Student: The target is an XRE family transcriptional regulator from Cyanophyceae, and its site combines helices with loops, including the C-terminal tail.

The target sequence is: MSLKTKRLIDNNPQTNEYRIDALSEKPLEPLEYCQRWLEMSPDERGYRKACIAALAEATGLSERTIGNWGQNFERRPNYVVHILRMADMLNQIRKIVLPPDYPQK

The starting nanobody is: QVQLVESGGGLVQPGGSLRLSCAASGRNLETSRINWVRQPPGKGLEWVSGIDLEINIATYADSVEGRFTIIRDNDKKMVYLQMTSLKTEDTAVYYCARTGGLSNRLSYEGQGTQVTVSS

Folding the sequences together gives this model.
């Protein structure tokens, strides 16, 4: 692995402590997952459709299935929140270890 | 969402030091990764370093590791890039840029801050 991790140091040491073990293992509700990972305001047109697409990508379930979970996805199967936490953790790891994409000229 | 403004560039001699500042504000800052990228004269953007604001992990490009350090001040909502042992090849316009969401694309809004390392 070419990336290296370094303990952070600043003028306020309590805010810069190394936090690799701070990754959450708590269940993650579908709406929380969307709020964390979509680059849209919840008030924007098409937000729910974007949520359904993101949830389908994370879970492997169809958009039709996810669309039946209610307005705020409250009727999701119980196992979904564990899958979404795992997807969230993977997204965080990818953000740290993968080089960013630049805007193209 | 997140607004970033960089400053603190200048002219320094090789071996010198300089600290860049990035003022960060806006919605979803907590789930953002703040990056320093640079554009050397006549070249494209080059990633320098980044810090994940949620879990406080910093990473660095091989070319700057050991010389540059990200410093975070949550009270002032500032991220700094402390540069030491500067080389002429560090000459560039430096930008503070964000990654977040499901894509890994950089976004930045500032005009950049010029760092010139010259004898």
């Amino acid at each position: 692995m070419s990336l290296k991790t370094k303990r952070l140091i600043d003028n306020n040491p309590q805010t810069n402590e190394y936090r690799i073990d701070a990754l959450s293992e708590k269940p993650l509700e579908p709406l929380e997952y969307c709020q964390r990972w979509l680059e849209m305001s919840p008030d924007e047109r098409g937000y729910r459709k974007a949520c359904i697409a993101a949830l389908a990508e994370a879970t492997g379930l169809s958009e039709r299935t996810i669309g039946n979970w209610g307005q705020n996805f409250e009727r999701r199967p119980n196992y979904v929140v564990h899958i979404l936490r795992m997807a969230d953790m993977l997204n965080q790891i990818r953000k740290i270890v993968l080089p960013p994409d630049y805007p193209q000229k | 969402q997140v607004q970033l403004v960089e400053s603190g560039g200048g002219l320094v001699q090789p071996g010198g030091s300089l600290r860049l500042s990035c003022a960060a504000s806006g919605r979803n800052l907590e789930t953002s990764r703040i990056n320093w990228v640079r554009q050397p004269p006549g070249k494209g953007l080059e990633w320098v370093s980044g810090i994940d604001l949620e879990i406080n992990i910093a990473t660095y490009a091989d070319s700057v590791e050991g010389r540059f350090t990200i410093i975070r001040d949550n009270d002032k909502k500032m991220v700094y890039l402390q540069m030491t042992s500067l080389k002429t090849e560090d000459t560039a316009v430096y930008y503070c840029a964000r990654t977040g969401g499901l894509s890994n694309r950089l976004s930045y809004e500032g005009q950049g801050t010029q760092v010139t390392v010259s004898s």

Tutor: All structures and binding effects here are model predictions, not experimental findings. Numbering runs sequentially along each chain rather than following an antibody scheme, and every mutation is in the binder.

Student: What is your best estimate: does D to M at position 52 strengthen, weaken or preserve binding?

Tutor: It strengthens it, by this estimate, and is carried forward. Binder D52 forms a salt bridge with target K95, whereas methionine rests against target Q92, K95 and I96. Covering their nonpolar portions seems worth more than the charge pair.

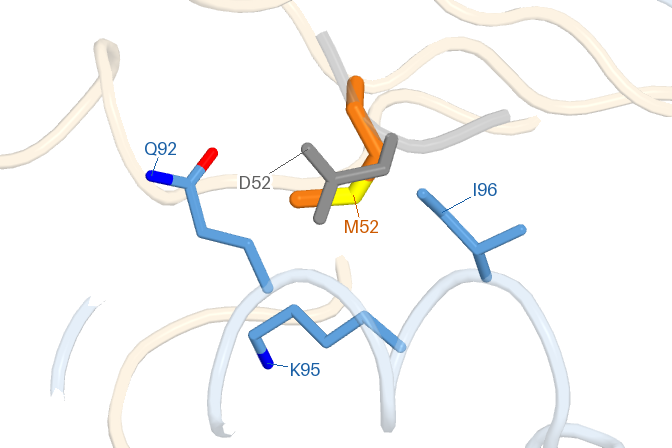
D to M at position 52, with the old side chain gray, the new one orange, and target Q92, K95 and I96 blue. In every panel, a dashed line is a polar contact in that particular model; some don't hold up in repeat predictions, and the text doesn't count them.

Student: Does E to S at position 30, with R to K at position 105, improve, impair or maintain binding?

Tutor: It likely maintains predicted binding, so neither is kept. Before and after, position 30 only grazes target R36, and position 105 target D101.

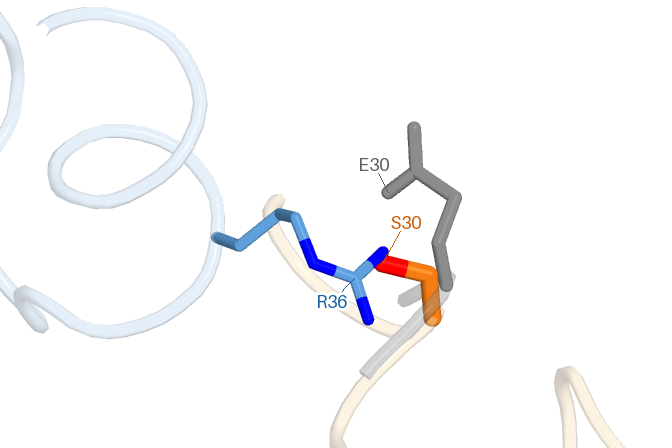
E to S at position 30, with target R36.

Student: Would N to G at position 28 give me a better binder?

Tutor: No, an equivalent one is predicted, and asparagine stays. Glycine loses a hydrogen bond to the backbone of target L38, which appears dispensable.

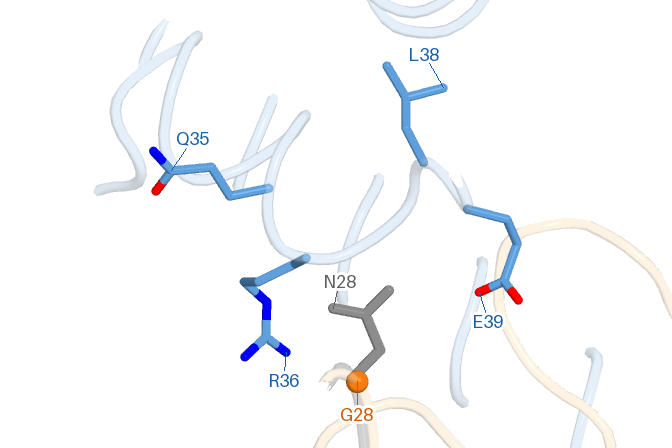
N to G at position 28, with target Q35, R36, L38 and E39.

Student: Might R to S at position 33, with I to L at position 51, bind more poorly?

Tutor: No, similar binding is expected, and neither is adopted. Serine loses arginine's hydrogen bond to the target K95 backbone, but binder T99 gains a bond to that residue, perhaps compensating. Leucine only brushes target I9.

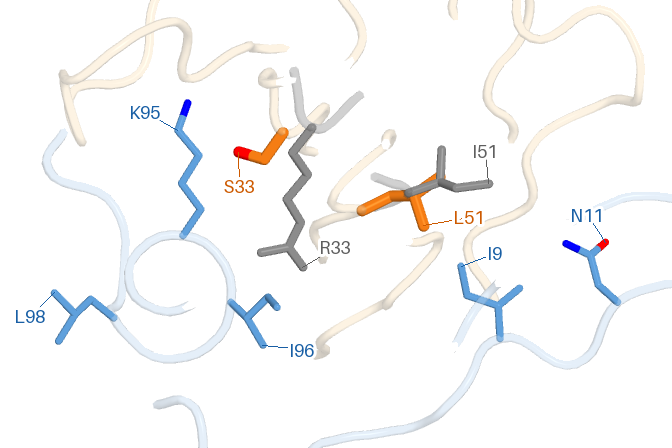
R to S at position 33 and I to L at position 51, with target I9 and K95.

Student: Does T to E at position 31, with A to N at position 58, bind more tightly than the best design so far?

Tutor: No, predicted binding is weaker, so both are dropped. Glutamate gains a salt bridge with target R36, but gives up threonine's bond to that residue's backbone and its packing against target W37. Asparagine finds no steady partner and the binder shifts, so the blame cannot be assigned.

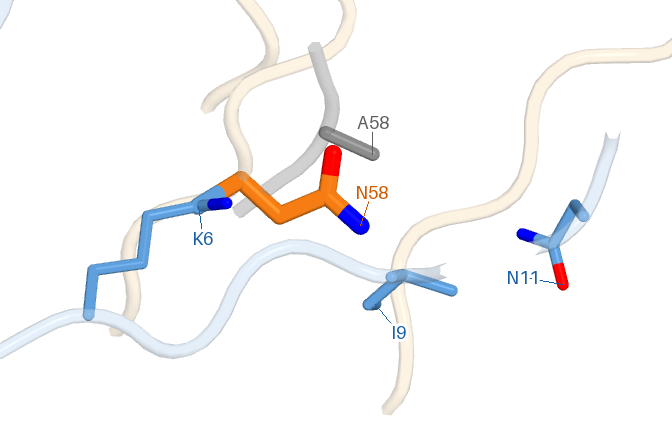
A to N at position 58, with target K6, I9 and N11.

Student: Does the candidate with A to V at position 58 retain less affinity?

Tutor: No, its computed affinity is about the same, and alanine stays. Both side chains merely skim the target around L8.

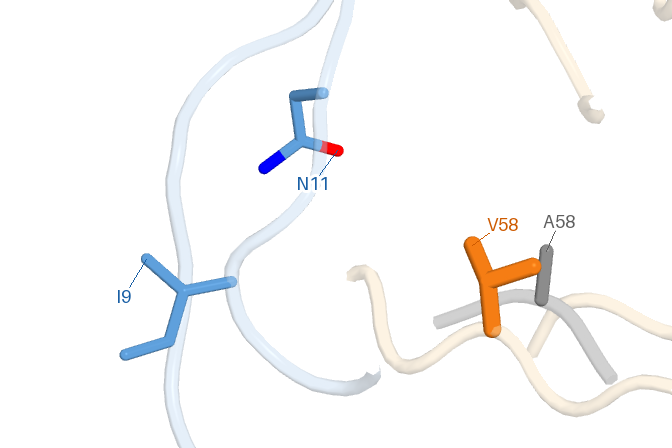
A to V at position 58, with target I9 and N11.

Student: By your estimate, does T to N at position 31 strengthen, weaken or preserve binding?

Tutor: It weakens it, by this estimate, so threonine remains. Asparagine keeps the hydrogen bond to the target R36 backbone but no longer packs against target R36 and W37. Glutamate also loses the tryptophan contact, suggesting that threonine's compact, methyl-bearing shape matters.

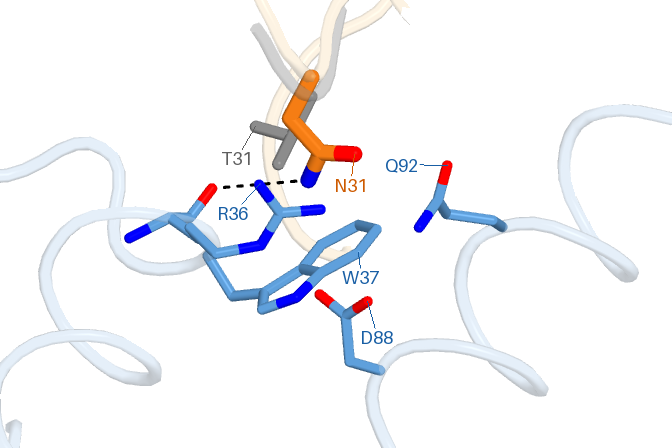
T to N at position 31, with target R36 and W37.

Student: Estimate whether N to D at position 104 improves, impairs or maintains binding.

Tutor: The prediction is that it maintains binding, and it is not kept. A hydrogen bond to the target P99 backbone gives way to a salt bridge with target R94, apparently an even trade. Backbone pairing with target D101 persists.

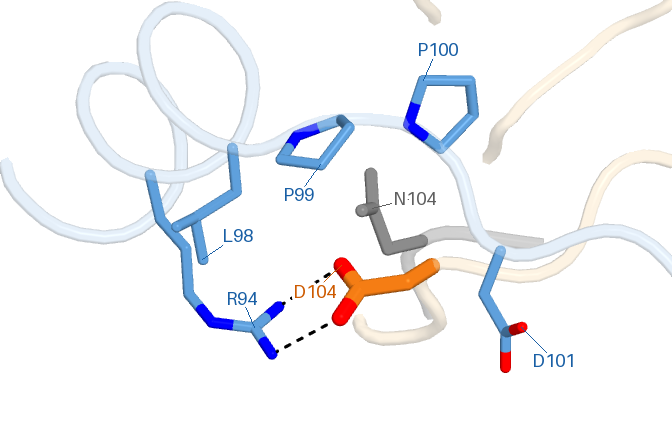
N to D at position 104, with target R94, P99 and D101.

Student: Would ordering R to K at position 33, with L to I at position 53, give me a better binder?

Tutor: Yes, a better binder is predicted, and both carry forward. Lysine keeps the bond to the target K95 backbone and adds packing against that residue, though it still lies near positively charged target K6. Position 53 makes no lasting contact either way, so lysine is the likelier contributor, but this candidate cannot separate them.

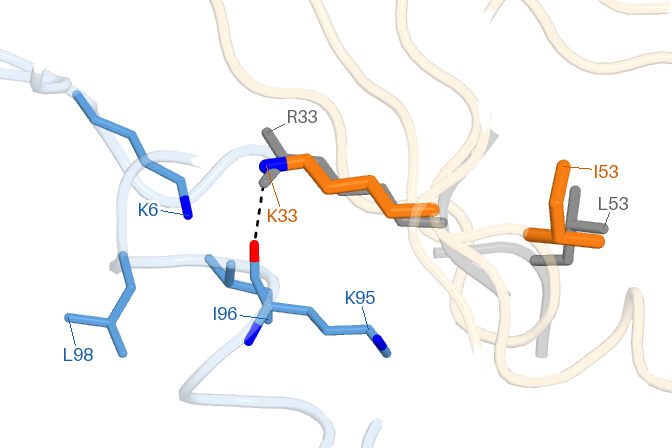
R to K at position 33 and L to I at position 53, with target K6 and K95.

Student: Might E to D at position 54, with Y to E at position 108, bind more poorly?

Tutor: No, it is expected to bind better, and both are kept. The shorter aspartate loses a salt bridge with target R36, while binder E30 gains one. Binder E108 gives up tyrosine's packing against target K105 and sits near the like-charged target E39. Those local changes don't explain the gain, though new contacts from binder T31 to target K95 and binder N35 to target P100 may contribute.

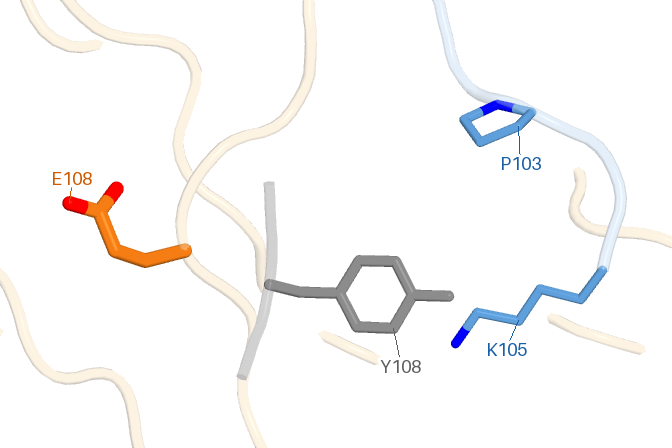
Y to E at position 108, with target P103 and K105.

Student: Does R to S at position 98, with L to I at position 102, bind more tightly?

Tutor: No, modelled binding is weaker, and both are discarded. Serine loses the salt bridge to target E39. Isoleucine, branched differently from leucine, still meets target W37 but no longer target N91. Either loss could matter.

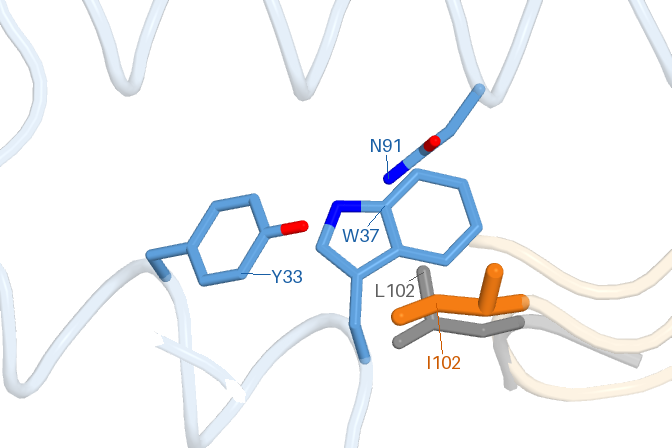
L to I at position 102, with target Y33, W37 and N91.

Student: Does E to A at position 30, with N to G at position 56, retain less affinity than the best design so far?

Tutor: No, predicted affinity is about the same, and neither is adopted. Alanine removes the salt bridge with target R36, which therefore looks optional, and glycine loses only a glancing contact with target N11.

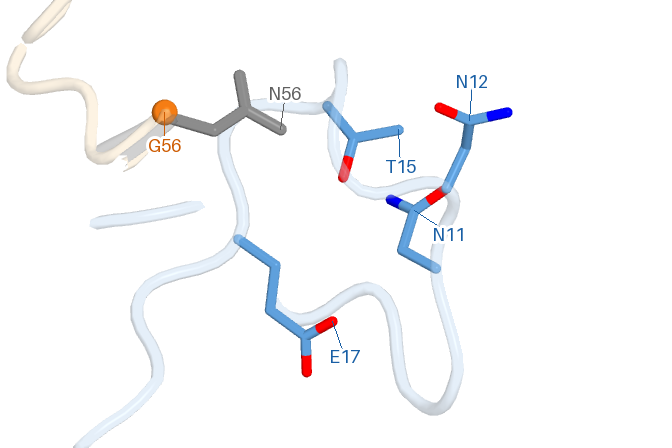
N to G at position 56, with target N11, N12, T15 and E17.

Student: Would you estimate that N to R at position 56 strengthens, weakens or preserves binding?

Tutor: It preserves it, by this estimate, so asparagine stays. One faint contact, with target N11, is exchanged for another, with target N16.

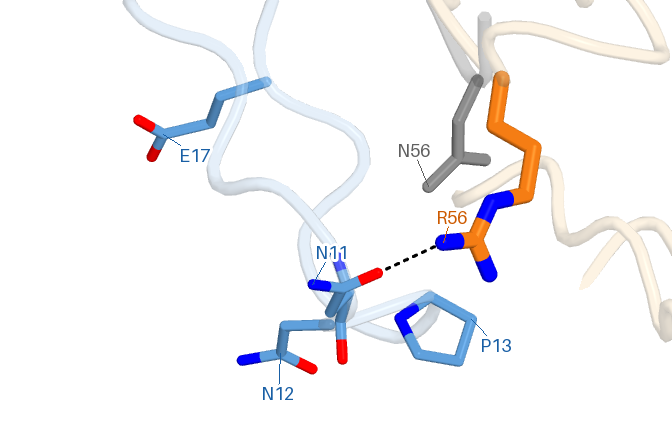
N to R at position 56, with target N11, N12, P13 and E17.

Student: Does G to N at position 101, with N to I at position 104, improve, impair or maintain binding?

Tutor: It is predicted to impair binding greatly, and is rejected. Binder N101 adds contacts with target W37 and E39 but loses glycine's backbone bond to target K95. Binder I104 lies against target L98 and D101, giving up the hydrogen bond to target P99 and the packing against target P100.

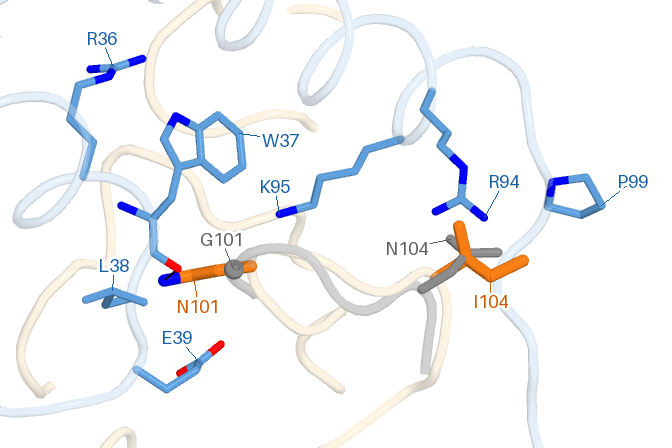
G to N at position 101 and N to I at position 104, with target W37, E39, K95 and P99.

Student: Would G to T at position 101, with N to H at position 104, give me a better binder?

Tutor: No, a far worse one is predicted, so neither is kept. The same contacts with target K95, P99 and P100 disappear, and the binder shifts. A side chain at position 101 may crowd the loop out of place, but both candidates also change position 104, so the cause is unresolved.

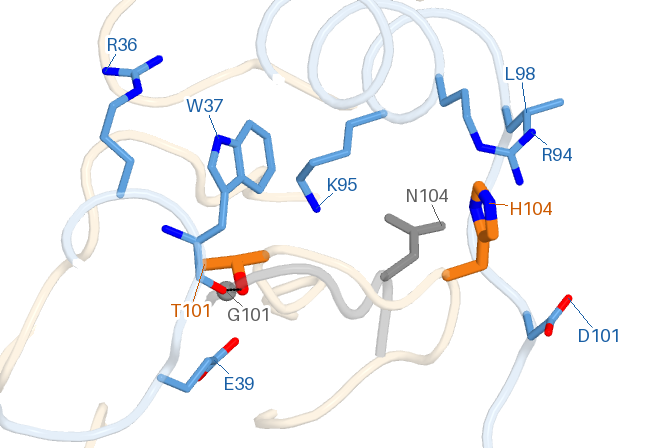
G to T at position 101 and N to H at position 104, with target W37, E39, K95 and L98.

Student: Does K to I at position 33 retain less affinity?

Tutor: Yes, computed affinity is lower, and lysine stays. In the best design so far, lysine donates hydrogen bonds to the backbones of target K95 and L98. Isoleucine keeps the packing against target K95 but can make neither bond, which may explain both the drop and the binder's altered placement.

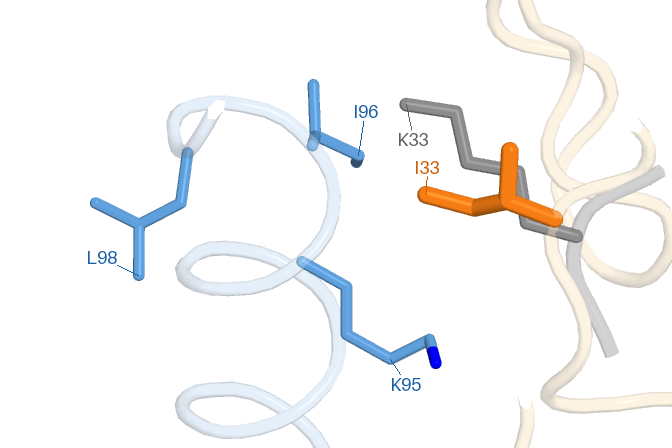
K to I at position 33, with target K95, I96 and L98.

Student: Which design comes out best overall?

Tutor: It combines R to K at position 33, D to M at position 52, L to I at position 53, E to D at position 54 and Y to E at position 108. It is predicted to bind far better than the start, with a confidently modelled interface.

Its sequence is: QVQLVESGGGLVQPGGSLRLSCAASGRNLETSKINWVRQPPGKGLEWVSGIMIDINIATYADSVEGRFTIIRDNDKKMVYLQMTSLKTEDTAVYYCARTGGLSNRLSEEGQGTQVTVSS

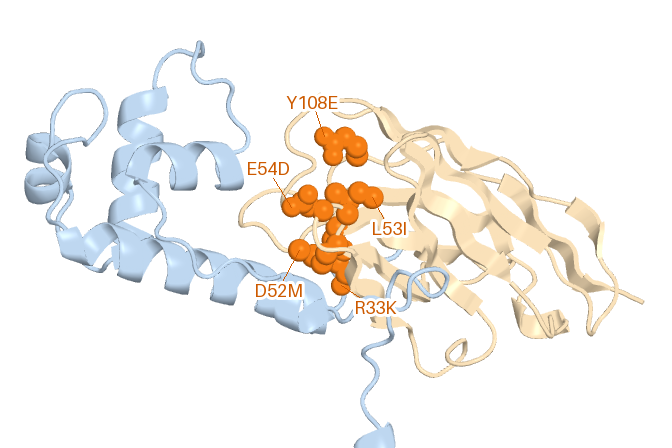
The final complex, with the target pale blue, the binder pale orange and the mutated side chains as orange spheres.

Student: What does this target want from a binder?

Tutor: The predictions favor packing and backbone hydrogen bonds around target K95, I96 and W37. On the binder, that means nonpolar methionine at 52, a long hydrogen-bond donor such as lysine at 33, and compact threonine at 31. Paired mutations also support keeping binder R98 opposite target E39, along with binder G101 and L102. The target's tail is held by binder L45, W47 and L106, plus a small polar residue at 104, either asparagine or aspartate.

Binder positions 28, 30 and 56 tolerate the changes tried. The predictions argue against asparagine at 31, isoleucine at 33, and enlarging 101 and 104 together. They also caution against assuming that a salt bridge outweighs well-placed packing.